Replacing residues in a minibinder against a thioesterase-like protein

The target is a fluoroacetyl-CoA-specific thioesterase-like domain-containing protein from Bacteroidota.

Target sequence: MDINISPGCVKQSAFIVGNSHTASFLGSGTLEVLATPALIAFLENTAMECVQNSLPKGFTTVGTYIEMNHLKATALGKEVNTEAVLQSFEGKRLVFGIVAYCGDDLIASGIHHRFIVNIQPFLDKL

Starting binder: SEEEREQERLQRELVRAVKRKRRKYIKAQGKPKGSKAYKEKEKAFEEFKEAQERLLEFLRRLAQQ

Every structure and outcome here comes from computationally modelling and comparing interfaces, and none is measured.

What happens to binding when the binder's glutamine 52 is changed to threonine?

Prediction: It likely goes down, so the starting design remains the incumbent, the best so far. From the second helix, Gln52 hydrogen-bonds to Ser109 and the backbone of Ile98 in the target's strands. The mutant cannot be placed on the target with confidence, perhaps because threonine is too short to reach these partners.

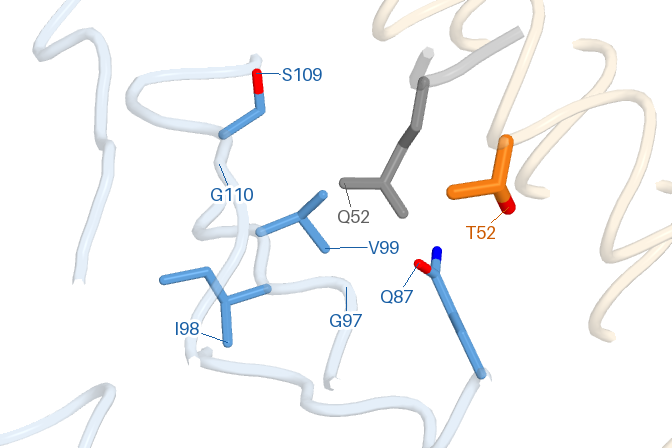
Glutamine 52 to threonine near the target's Ile98 and Ser109, with the old side chain gray, the new one orange and target residues blue. Here and below, any dashes link polar atoms that lie close in one sampled model; the text follows the consensus of the predictions, so the two can differ.

Does a mutant combining arginine 22 to histidine with glutamine 29 to lysine retain, exceed or fall short of the incumbent's binding?

Prediction: It exceeds it by far and becomes the incumbent. In the first helix, Arg22 packs against the target's Glu83 and Tyr101 and forms a salt bridge with Glu83. His22 keeps the packing and hydrogen-bonds to both, which may suit a compact polar ring. Lys29 rests on the target's Val10, which Gln29 only grazes, and the binder's Phe48 gains contact with the target's Val99. Neither replacement is tested alone, so the credit belongs to the pair.

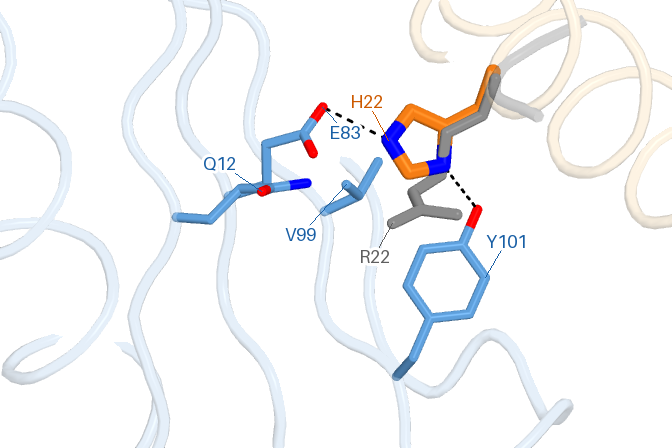
Arginine 22 to histidine, with the target's Glu83, Val99 and Tyr101.

A colleague asks your opinion of phenylalanine 48 to tyrosine: does the mutant bind more strongly or more poorly than the incumbent?

Prediction: More poorly. Phe48, in the second helix, lies against the target's Val85 and Val99. Tyr48 keeps only Val85, while the binder's His22 picks up Val99. The added hydroxyl probably sits badly on this nonpolar patch.

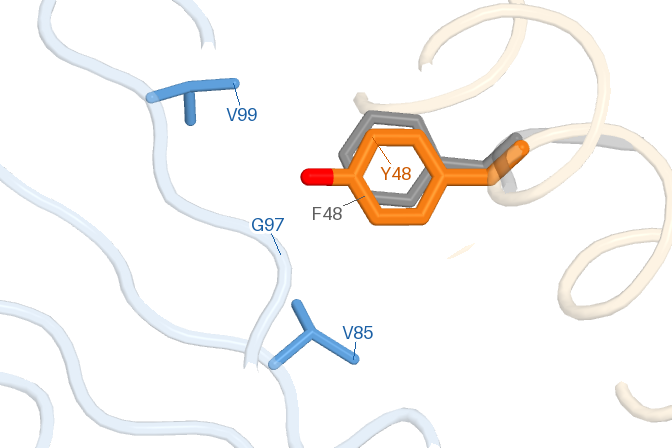
Phenylalanine 48 to tyrosine, with the target's Val85, Gly97 and Val99.

Which way does affinity move with lysine 27 to glutamate plus glutamate 53 to arginine?

Prediction: Downward. These charge reversals fall in the first and second helices, respectively. Neither position touches the target consistently before or after, so the contacts leave the loss unexplained.

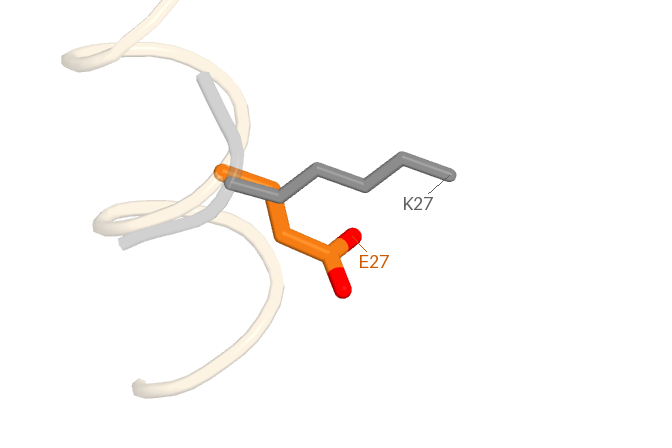
Lysine 27 to glutamate, with no target residue near enough to draw.

How does a mutant with isoleucine 26 to methionine and phenylalanine 48 to tyrosine bind, compared with the incumbent?

Prediction: Much more weakly. Met26, in the first helix, packs on the target's Val10 as isoleucine does. Tyr48 hydrogen-bonds to the target's Glu83 but again gives up Val99. The binder's Leu59 gains the target's Leu71, yet its Val18 and Lys19 leave the target's Leu106, and its His22 loses the hydrogen bond to Tyr101. The drop is larger than with tyrosine alone, suggesting that methionine adds a cost in this combination.

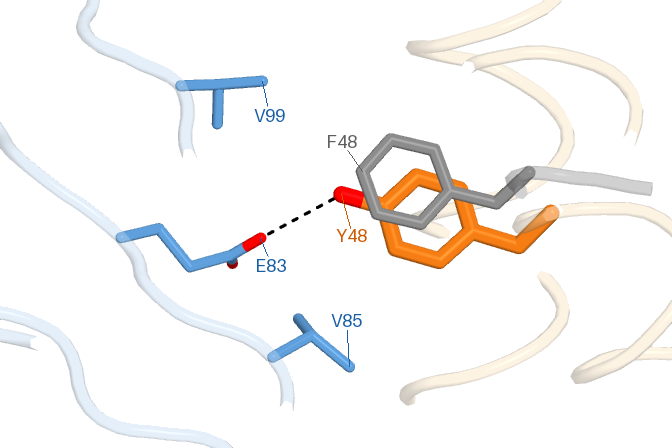
Phenylalanine 48 to tyrosine in the mutant with Met26, beside the target's Glu83, Val85 and Val99.

How would you rate phenylalanine 48 to tyrosine together with leucine 56 to asparagine: helps, hurts or neutral?

Prediction: It hurts badly. In the incumbent, Leu56 of the second helix packs against Glu67 and Ile111 on the target's strands, while Phe48 covers the target's Val85 and Val99. Making both positions more polar may weaken this packing, but the mutant's placement is too uncertain to read new contacts.

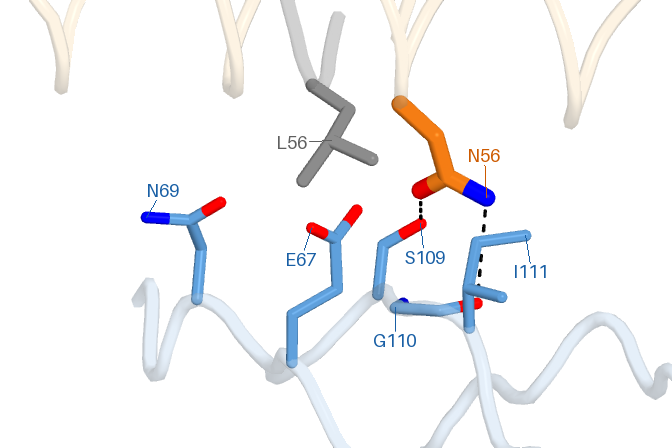
Leucine 56 to asparagine in the mutant with Tyr48, near the target's Glu67, Asn69 and Ile111.

What happens to binding if isoleucine 26 to methionine is paired with leucine 56 to asparagine?

Prediction: It likely drops sharply. No dependable arrangement emerges, so the fate of the packing on the target's Val10, Glu67 and Ile111 is unknown. Asn56 is common to this mutant and the previous one, which makes it a suspect, though neither isolates it.

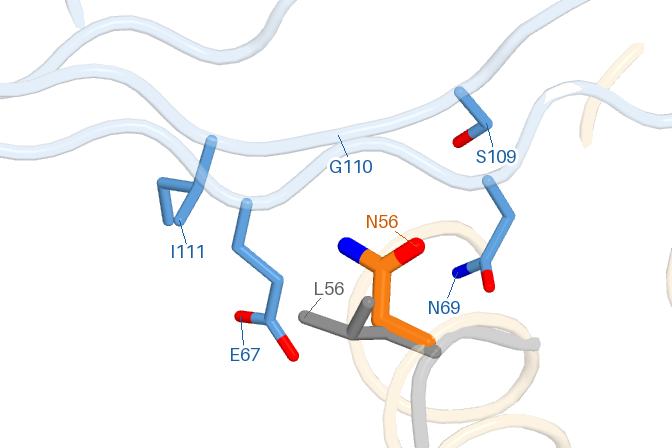
Leucine 56 to asparagine in the mutant with Met26, near the target's Glu67, Ser109 and Ile111.

With leucine 56 to asparagine alone, does the mutant retain, exceed or fall short of the incumbent's binding?

Prediction: It falls far short. This replacement is enough by itself to leave the complex uncertain. Asparagine is branched like leucine, but its polar amide is probably a poor partner for the target's Ile111 and the carbon stem of Glu67.

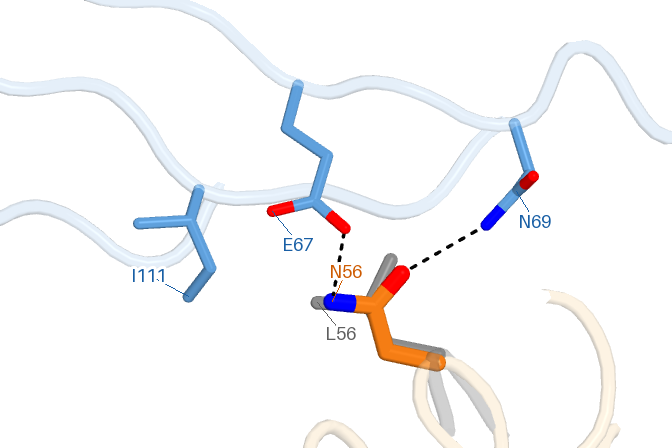
Leucine 56 to asparagine alone, with the target's Glu67, Asn69 and Ile111.

Your colleague next asks about glutamine 52 to isoleucine: would you expect stronger or poorer binding than the incumbent's?

Prediction: Far poorer. Isoleucine's side chain cannot make glutamine's hydrogen bonds to the target's Ile98 backbone and Ser109, and it only brushes the surrounding strands. The binder's Phe48 also loses the target's Val99. Threonine and isoleucine both branch close to the backbone and lack an amide, so this site appears to need reach as well as polarity.

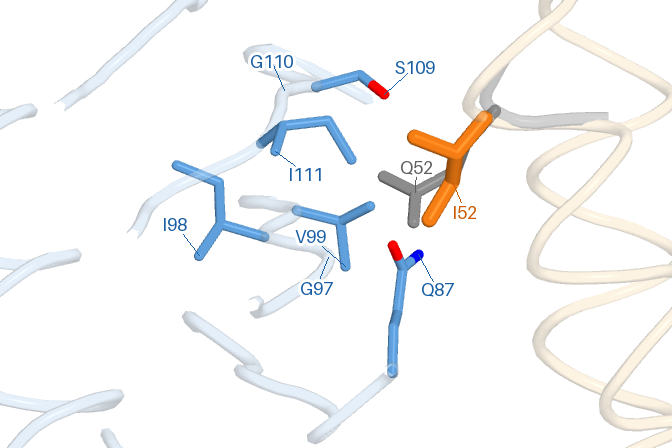
Glutamine 52 to isoleucine, with the target's Gln87, Ile98, Val99 and Ser109.

In which direction does leucine 56 to lysine move affinity?

Prediction: Steeply downward. Lysine could in principle pair with the target's Glu67, but the mutant settles into no reliable position. A flexible, charged side chain seems a poor substitute for leucine's packing against the target's Ile111.

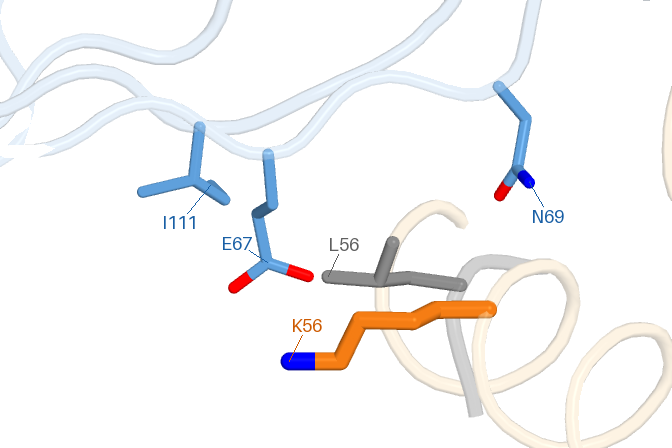
Leucine 56 to lysine, with the target's Glu67, Asn69 and Ile111.

Compared with the incumbent, how does a mutant with lysine 19 to arginine and leucine 55 to phenylalanine bind?

Prediction: Far more weakly. Lys19, in the first helix, lies against the target's Tyr101 and Leu106 and hydrogen-bonds to the backbone of Asp104 in a target loop. Leu55, in the second helix, just skims the target's Leu71 and Ser109. Either larger side chain might crowd the interface, but with no trustworthy model of the complex, the blame cannot be divided.

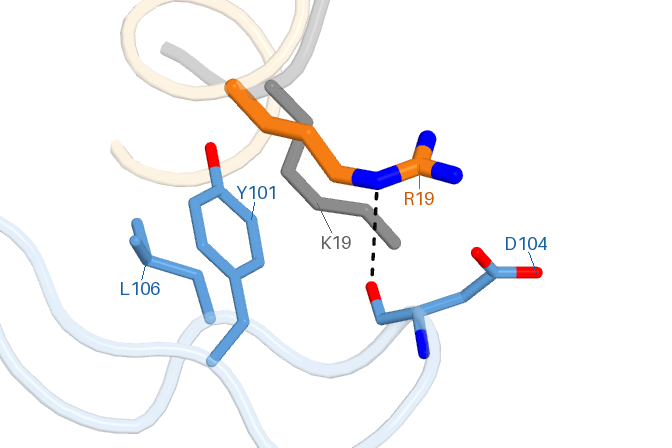
Lysine 19 to arginine, with the target's Tyr101, Asp104 and Leu106.

Does leucine 56 to glutamate help, hurt or make no difference?

Prediction: It hurts greatly, and again the binder's placement is uncertain. Repulsion from the target's Glu67 may contribute, but neutral asparagine and positive lysine also fare badly. The explanation that fits all three is the loss of leucine's nonpolar packing.

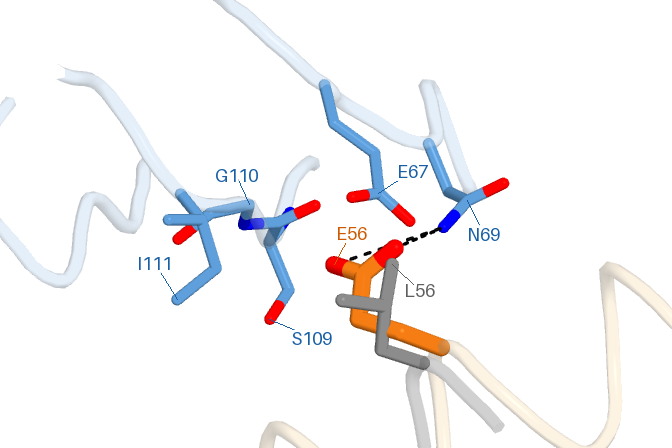
Leucine 56 to glutamate, with the target's Glu67, Asn69 and Ile111.

What happens to binding with isoleucine 26 to leucine?

Prediction: It likely goes down. Ile26 packs on the target's Val10, whereas Leu26 makes only glancing contact with Val10, Gln12 and Glu83. The two side chains have the same atoms but branch differently, so shape appears to matter here as well as hydrophobicity.

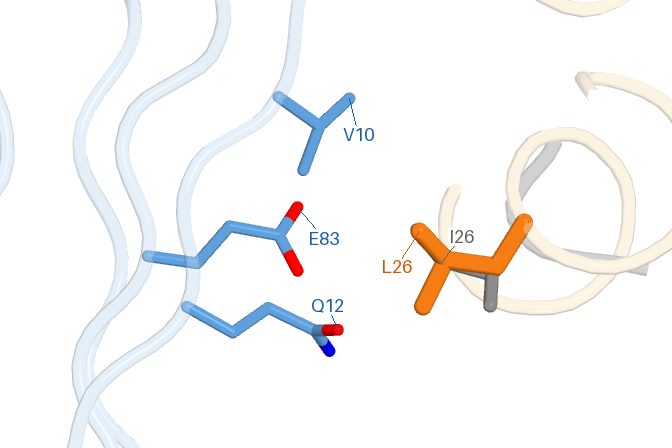
Isoleucine 26 to leucine, with the target's Val10, Gln12 and Glu83.

Does leucine 55 to proline let the mutant retain, exceed or fall short of the incumbent's binding?

Prediction: It falls short by a wide margin, with no convincing placement on the target. Leu55 hardly meets the target's Leu71 and Ser109, so little direct contact is at stake. Proline lacks the backbone hydrogen that a helix relies on, and may distort the stretch carrying the binder's Gln52 and Leu56.

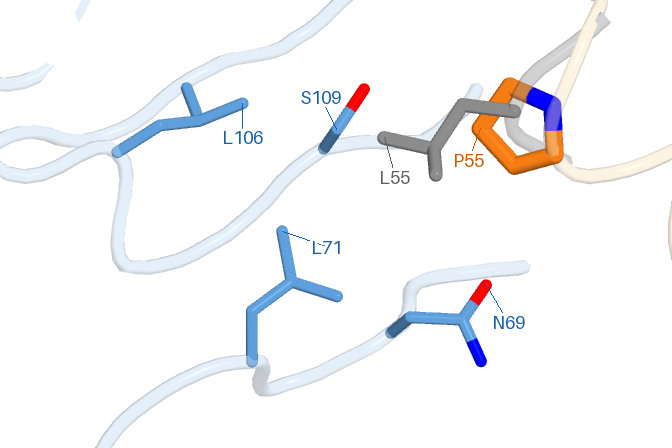
Leucine 55 to proline, laid onto the incumbent's pose near the target's Asn69, Leu71, Leu106 and Ser109.

Your colleague wonders about lysine 19 to arginine combined with phenylalanine 45 to asparagine: is binding stronger or poorer than the incumbent's?

Prediction: Much poorer. Arg19 keeps the target's Tyr101 and the Asp104 backbone but loses Leu106. Phe45, in the second helix, spreads over the target's Pro7, Gly8, Val85 and Gln87, while Asn45 merely grazes Val85, Leu86 and Gln87. The binder's Lys29 also leaves the target's Val10, although the binder's His22, Tyr25 and Leu55 gain packing on Val99, Val85 and Leu71, respectively. Lost nonpolar contact is a plausible cause, but either replacement could be responsible.

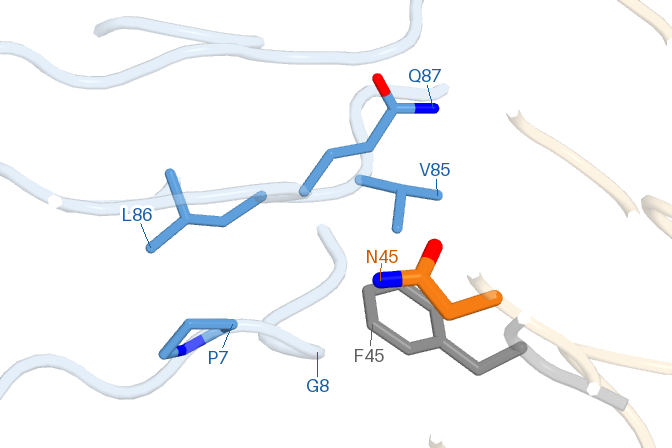
Phenylalanine 45 to asparagine, with the target's Pro7, Gly8, Val85, Leu86 and Gln87.

Which way does affinity move with phenylalanine 45 to leucine?

Prediction: Upward, and this mutant becomes the incumbent. Of phenylalanine's partners on the target, Leu45 keeps only Pro7, in a loop, while the binder's Tyr25 gains packing on the target's Val85. A smaller side chain may give Tyr25 room. Tyr25 also reaches Val85 in the mutant with Asn45, so that contact alone does not ensure a gain, and staying nonpolar at position 45 may matter too.

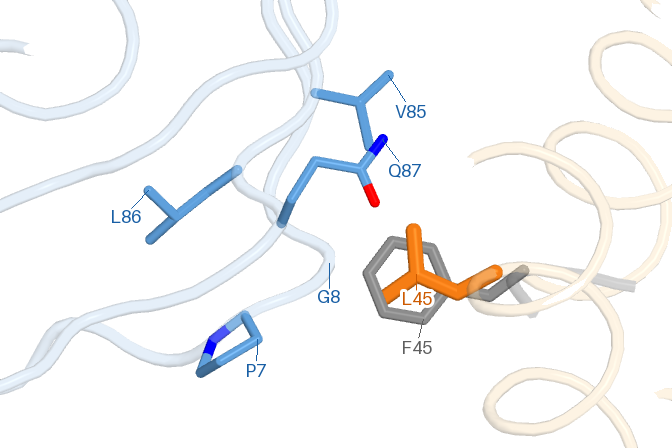
Phenylalanine 45 to leucine, with the target's Pro7, Gly8, Val85 and Gln87.

The best design overall carries arginine 22 to histidine, glutamine 29 to lysine and phenylalanine 45 to leucine. It is predicted to bind far better than the starting design, and its interface is modelled with confidence.

Final binder: SEEEREQERLQRELVRAVKRKHRKYIKAKGKPKGSKAYKEKEKALEEFKEAQERLLEFLRRLAQQ

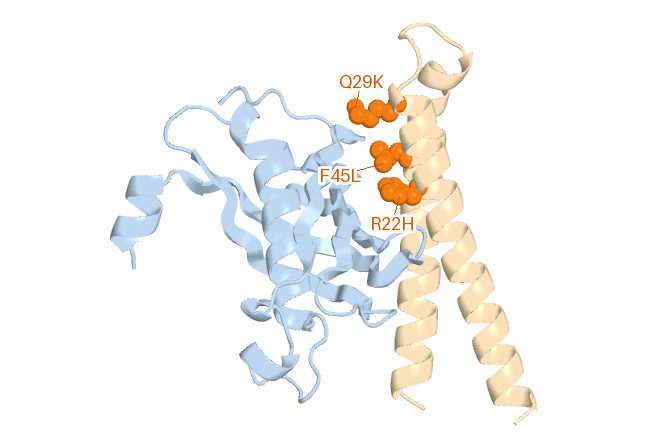
The final complex, with the target pale blue, the binder pale orange and the side chains that differ from the start as orange spheres.

What, then, does this target want? The predictions favor a binder that covers its strands with well-fitted nonpolar side chains: Leu56 on the target's Glu67 and Ile111, Phe48 on Val85 and Val99, and Ile26 on Val10, with Leu45 on the loop residue Pro7. They favor a long amide at binder position 52, where glutamine in the final design bonds to the target's Ser109 and the backbones of Ile98 and Gly110. They also favor His22, bonding to the target's Glu83 and Tyr101, together with Lys29 on Val10.

Among the supporting contacts, the binder's Val15, Val18 and Lys19 surround the target's Leu106, Lys19 and Tyr25 bond to the target's backbone, and Arg60 pairs with the target's Glu67. Of these binder residues, only Lys19 is varied, and never alone.

The predictions disfavor polar or charged side chains at binder position 56, threonine or isoleucine at 52, tyrosine at 48, leucine at 26 and proline at 55. They also advise caution with arginine at 19 and with the paired charge reversals at 27 and 53, even though that pair has no lasting contact with the target.